# Editing a nanobody against a DUF433 protein

The target was a DUF433 domain-containing protein from the Microgenomates group, possibly just one domain of it.

Target sequence: MHTYQIFSVEGNEIPFIPKKLFSEYPDIVSDLNIHSGWPCIKNTRIKATDIFMAQVLKGYGIEKMVLDFKSMSIKVTKKELEEACRFTIEWLHALNEKKTTKTSK

Starting nanobody, numbered sequentially: QVQLVESGGGLVQPGGSLRLSCAASGFTFEGALMNWYRQVPGQGLEWVTSIAFFGYTIYADSVKGRFTVSRDNPKSTVSLQMNSLKPEDTGVYYCMAEVFRGTVTYHWGQGTQVTVSS

The predicted pose of the binder on its target:
């Protein structure tokens, strides 16, 4: 329930991210100069969490997002948008598992 | 059919603030890419900001940090909060919708005047 709130507040500390997620999703990168290191699609300022919020929580279509980004002159592919969603979902699962492990003791 | 009506323009002193609003009708607002443009006297149209249907925003360098675009999909409105206004921001501000219905169509409002002067 609260996980998407931590993604909606820019400037907060970035929650723990398993390093393996960056290996599994090489198009998702962390650069301290871009959104303070929040995971973004490489060569863009598009946070992976923003794409997750749009598609997964609000149900917006990936194809329309591609058209909008093209209209904004932002180069991004459907594959990269899908990976941003999967990266974020796996990140949320990792955070929930850490929370569950801490509270189950 | 498609209508965009801007409001909230006016005369303001440098350093002041204004909030523009654009009321939309005649199309599925949630699916439209919404834009603000401005016409500066003696110059062509200048893109100011865009907000995607999913809420992603992008700004011209000249307004970053001073302007904030937002949208209220249930009310079919887009707003532009303009802070720290400068004389260079003077112009007619237009709301523009990019609507996808098989192809992209572009729809413009009539504009609202913003004048920044002491």
């Amino acid at each position: 329930m609260h996980t998407y709130q931590i993604f909606s507040v820019e400037g907060n500390e970035i929650p723990f991210i398993p390093k393996k997620l960056f290996s599994e999703y090489p198009d998702i990168v962390s650069d301290l100069n871009i959104h303070s290191g929040w995971p973004c699609i490489k060569n863009t300022r598009i946070k992976a969490t923003d794409i997750f919020m749009a598609q997964v929580l609000k149900g917006y279509g990936i194809e329309k997002m591609v058209l909008d980004f093209k209209s904004m002159s932002i180069k991004v592919t459907k594959k990269e948008l899908e990976e941003a969603c999967r990266f974020t979902i796996e990140w949320l699962h990792a955070l929930n598992e850490k929370k569950t492990t801490k509270t189950s003791k | 059919q498609v209508q965009l009506v801007e409001s909230g323009g006016g005369l303001v002193q440098p350093g002041g603030s204004l909030r523009l609003s654009c009321a939309a009708s005649g199309f599925t607002f949630e699916g439209a890419l919404m834009n603000w443009y401005r016409q500066v006297p003696g110059q062509g149209l200048e893109w100011v900001t865009s907000i995607a249907f999913f809420g992603y925003t992008i700004y011209a360098d000249s307004v970053k940090g001073r302007f904030t675009v937002s949208r209220d999909n249930p009310k079919s409105t887009v707003s532009l909060q303009m802070n720290s206004l400068k004389p260079e921001d003077t112009g007619v501000y237009y709301c523009m919708a990019e609507v996808f219905r098989g192809t992209v169509t572009y729809h413009w409002g009539q504009g609202t005047q913003v004048t920044v002067s002491s």

All structures and binding changes here were predicted computationally, and none was confirmed by measurement.

## E98R

Reversing the charge at position 98 in the nanobody's CDR3 was predicted to be harmful. Neither this variant nor the starting design could be placed reliably on the target, so contacts offered no explanation.

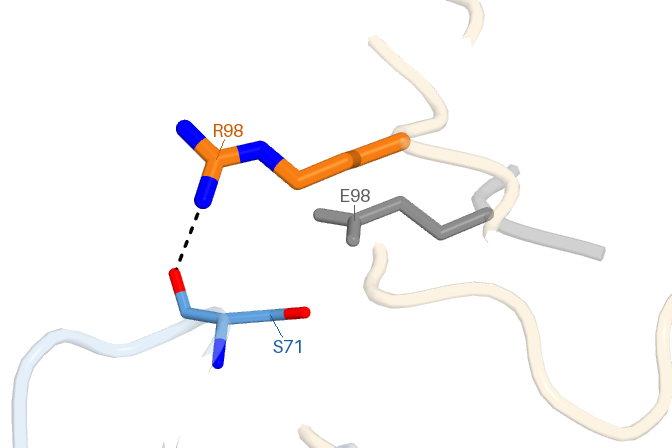
E98R near target S71, with the old side chain gray, the new one orange and target residues blue. These views use one predicted model apiece and draw its polar contacts as dashes; the text follows the consensus of the predictions, so the two can differ.

## G31S/V104I

A serine in CDR1 and a slightly larger hydrophobic residue in CDR3 were together predicted to be harmless, with no clear benefit. Placement stayed uncertain, and the starting design remained the current lead.

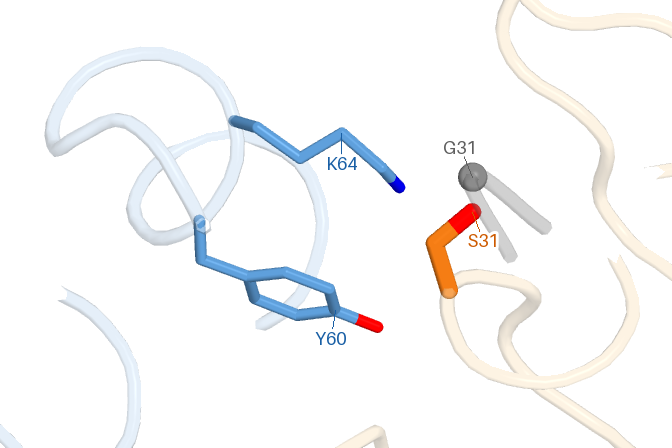
G31S with target Y60 and K64.

## Y56S

Shrinking this CDR2 tyrosine to serine sent computed binding down. The edit kept a hydroxyl but removed the aromatic ring, though no trustworthy model showed what that ring had touched.

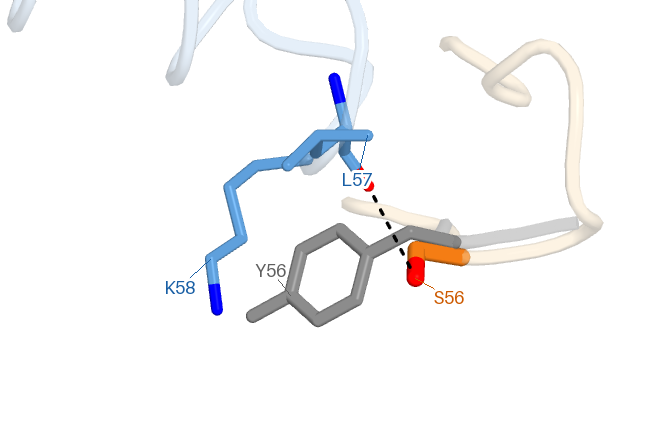
Y56S with target L57 and K58, the old binder overlaid on the new pose.

## Y56S/I58W

The same serine, paired with a nearby CDR2 tryptophan, scored below the current lead. Adding a ring two positions along did not make up the loss, and the binding site remained unresolved.

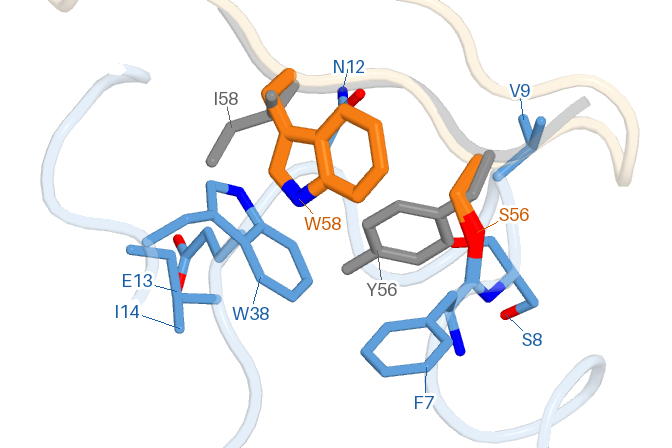
Y56S/I58W with target F7, V9, I14 and W38, the old binder overlaid on the new pose.

## L33S

Trading a CDR1 leucine for a small polar serine was expected to give a weaker binder. Lost hydrophobic surface was a possible cause, but there were no dependable contacts to check.

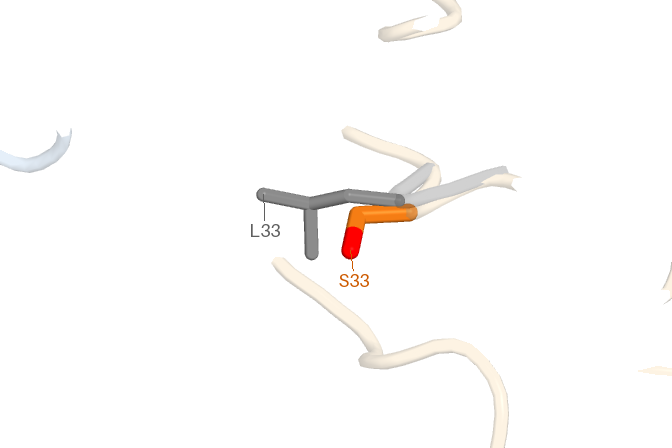
L33S, the old binder overlaid on the new pose, with no target residue close enough to draw.

## L33S/I51F

Combining that serine with a bulkier residue in CDR2 was predicted to be harmful. L33S had already done poorly alone, so this unsettled model said little about the phenylalanine.

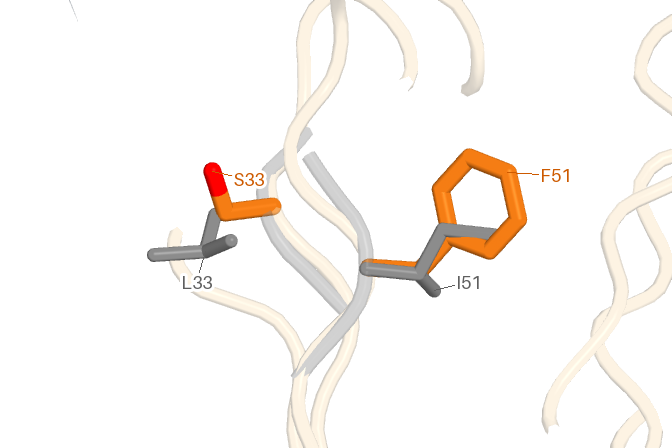
L33S/I51F, the old binder overlaid on the new pose, with no target residue near enough to show.

## S50T/F54Y

These CDR2 edits added a methyl group and a hydroxyl, respectively, and computed binding went down. With no reliable placement, neither could be singled out.

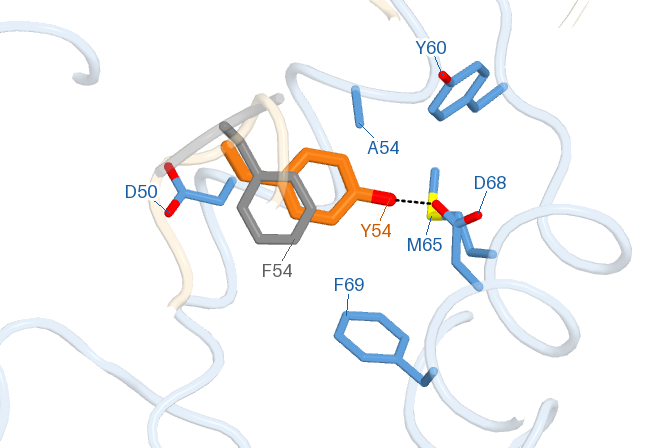
F54Y with target D50, A54, M65 and F69, the old binder overlaid on the new pose.

## S50G

Removing the side chain at CDR2 position 50 gave a variant that scored below the current lead. Glycine loosens a backbone, but the uncertain model could not show whether that mattered. The starting sequence still stood.

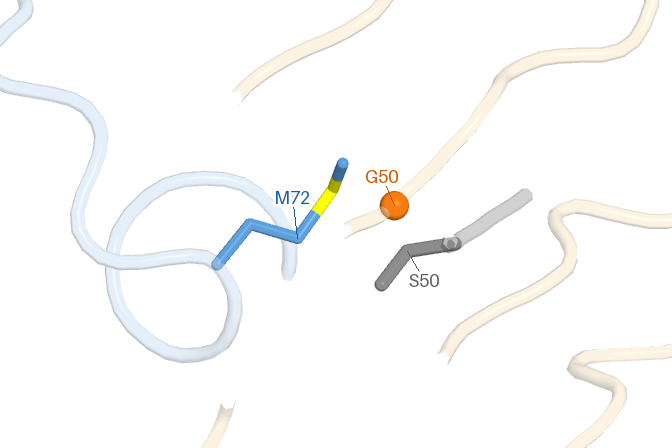
S50G beside target M72.

## G31S/F100Y

Serine in CDR1 with tyrosine in CDR3 was expected to make a stronger binder, and the pair was carried forward. The nanobody now had a credible position on the target. Its S31 made backbone hydrogen bonding with target Y60 and K64, while its Y100 lay against target K64 and L67.

Tyrosine suits such a mixed surface, offering a ring for the nonpolar parts and a hydroxyl that tolerates water. The earlier neutral result with G31S/V104I hinted that F100Y mattered, but it was never tested alone.

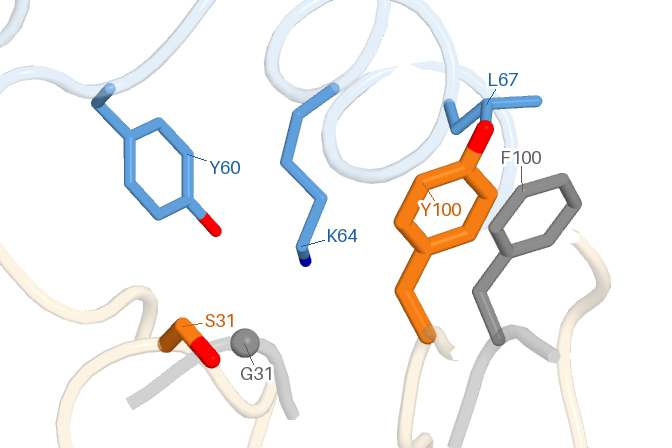
G31S/F100Y with target Y60, K64 and L67.

## L33G/A52M

Glycine in CDR1 with methionine in CDR2 was predicted to be very harmful, and the placement became uncertain again. In the current lead, nanobody L33 rested against target D68 and M72, while A52 just grazed M72. Stripping the leucine may have left a gap, in keeping with L33S, or the methionine may have crowded the site.

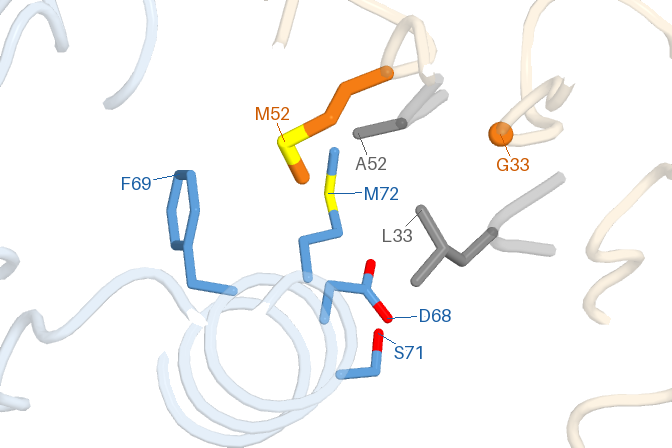
A52M/L33G with target D68, F69, S71 and M72.

## I58G

Cutting this CDR2 isoleucine back to glycine sent computed binding up, making the variant the current lead. The isoleucine had contacted target M72 and I74, whereas glycine only brushed M72.

Other contacts shifted too. Nanobody A52 and framework residue W47 settled against target M72, and Y56 gained a hydrogen bond to the backbone of target K47. In exchange, Y56 left target M72 and I74, and S31 lost its backbone hydrogen bond to target K64. Removing bulk seemed to let the neighbors seat better.

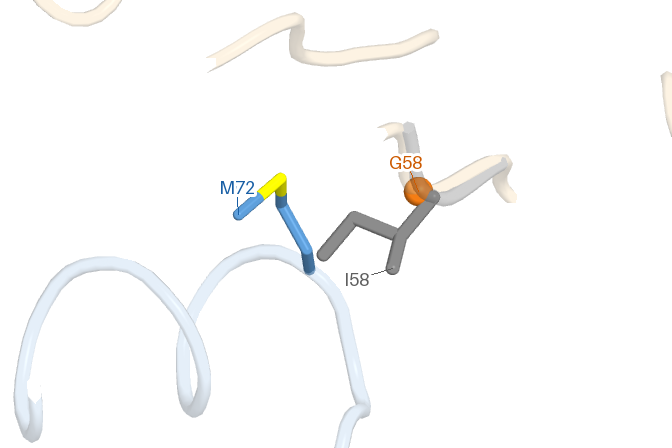
I58G with target M72, the old binder overlaid on the new pose.

## G58L

Putting leucine at the same position was predicted to be harmful, and the model lost its defined placement. Glycine had now beaten both isoleucine and leucine, suggesting that clearance beside target M72, or backbone flexibility, was worth more than hydrophobic bulk.

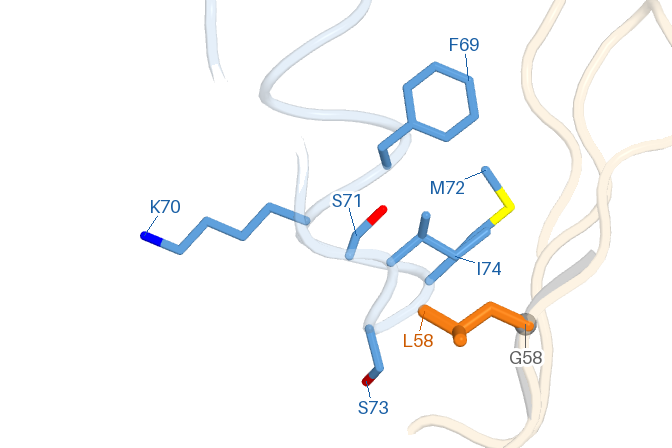
G58L with target F69, M72 and I74, the variant overlaid on the earlier design's pose.

## S50R/E98R

With arginines in both CDR2 and CDR3, the variant scored far below the current lead and could not be positioned reliably. Nanobody S50 had sat against target M72, where a long, charged side chain might fit poorly. Nanobody E98 had been close to the like-charged target D68, so arginine looked chemically reasonable there, but the pair's effects could not be separated.

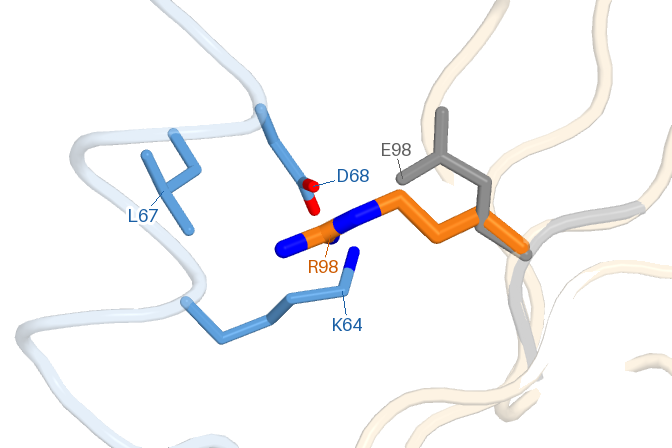
E98R with target K64, L67 and D68, the variant overlaid on the earlier design's pose.

## Y56R

Replacing the CDR2 tyrosine with arginine sent computed binding sharply down and left the pose in doubt. The tyrosine had nestled against target I46, D50 and F69, hydrogen bonding to D50 and the K47 backbone. Arginine could in principle pair with D50, but probably could not replace that flat ring and well-placed hydroxyl. It would also bring positive charge near target R45 and K47.

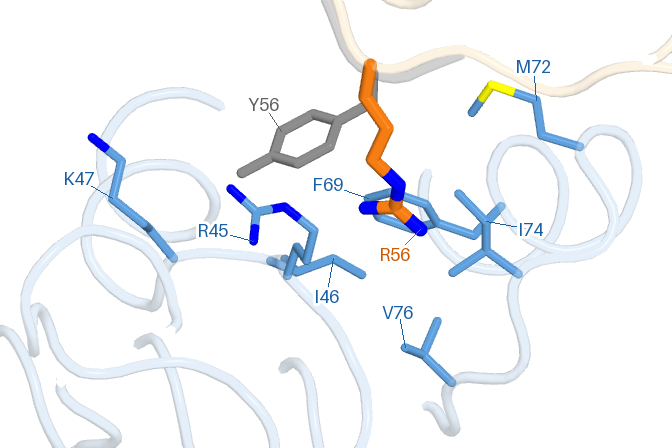
Y56R with target R45, I46, K47 and F69, the variant overlaid on the earlier design's pose.

## F54Y/Y56N

Tyrosine and asparagine at these CDR2 positions were expected to give a much weaker binder, and no convincing pose emerged. Nanobody F54 had covered target D50, M53 and A54, a patch that might not accommodate an extra hydroxyl. Asparagine can hydrogen bond but lacks the reach and ring of Y56. Either edit could have caused the drop.

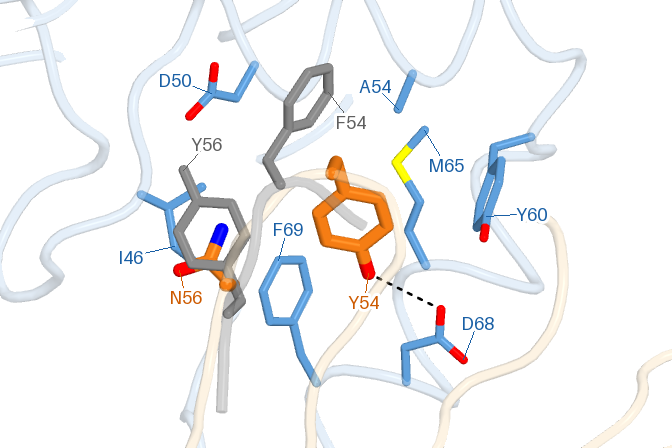
F54Y/Y56N with target I46, D50, A54 and F69.

## F54K

Lysine alone at CDR2 position 54 was predicted to be very harmful, again leaving the placement unresolved. Although target D50 offered an opposite charge, the phenylalanine had also covered target M53 and A54. A flexible, charged chain was probably a poor substitute on that largely nonpolar patch.

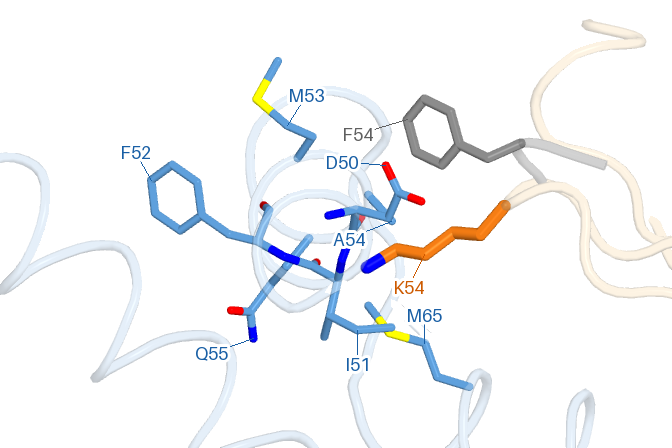
F54K with target D50, M53 and A54, the variant overlaid on the earlier design's pose.

## T28D/E98R

Aspartate in CDR1 with arginine in CDR3 scored far above the current lead, and both were kept. Nanobody position 28 made no consistent target contact before or after. At position 98, the like-charge encounter with target D68 became a salt bridge. The arginine also leaned on target L67 and hydrogen bonded to its backbone and to target S71.

Elsewhere, nanobody Y100 gained a hydrogen bond to target D68, F54 reached target K58, and S31 recovered its backbone hydrogen bond to target K64.

These contacts pointed toward R98, although a contribution from D28 could not be excluded. E98R had been predicted to hurt both the starting design and, alongside S50R, a later one, so any benefit apparently depended on the surrounding sequence.

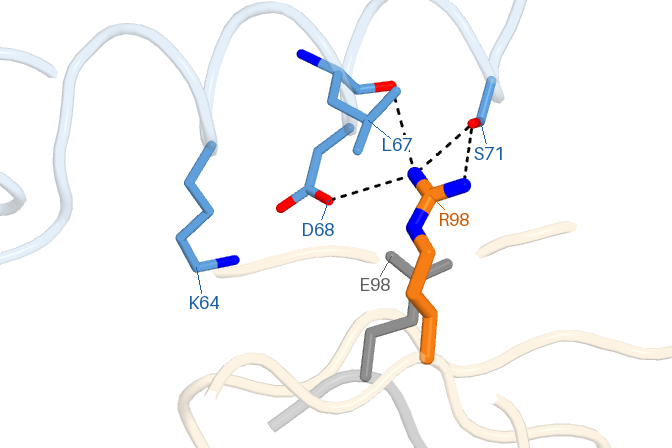
E98R with target K64, L67, D68 and S71.

## What the predictions favor

The best design overall carried T28D/G31S/I58G/E98R/F100Y. It was expected to be a much stronger binder than the start, and its interface was modelled with confidence.

Final sequence: QVQLVESGGGLVQPGGSLRLSCAASGFDFESALMNWYRQVPGQGLEWVTSIAFFGYTGYADSVKGRFTVSRDNPKSTVSLQMNSLKPEDTGVYYCMARVYRGTVTYHWGQGTQVTVSS

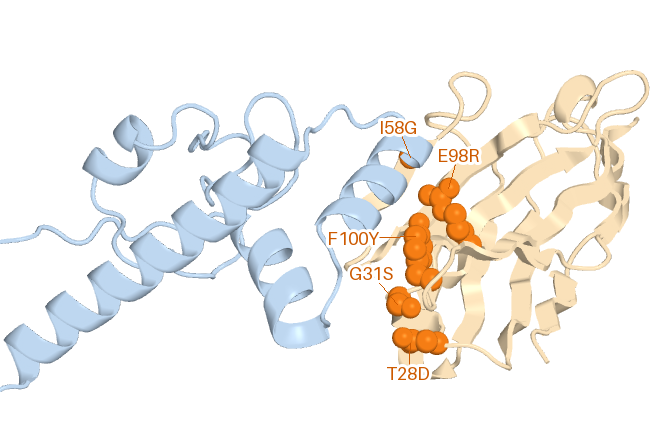
The final complex, with the target pale blue, the binder pale orange and side chains that differ from the start as orange spheres.

The predictions favor an aromatic CDR2 against the target's largely helical surface. Nanobody F53, never edited, covered target I51, A54, Y60, M65 and F69. Beside it, position 54 preferred phenylalanine, and position 56 preferred tyrosine, whose ring came with hydrogen bonds to target D50 and the K47 backbone.

Around target M72, the models favor nanobody W47 with small residues: S50, A52 and G58. Around target D68, they favor nanobody L33 for packing, R98 for a salt bridge and Y100 for a hydrogen bond, once the rest of the interface is in place. In CDR1, S31 engaged target Y60 and K64, and the unedited E30 formed a salt bridge with target K58.

The changes to avoid, on these predictions, are trading the nanobody's rings at 54 and 56 for charged or small polar side chains, shrinking L33, and adding bulk beside target M72.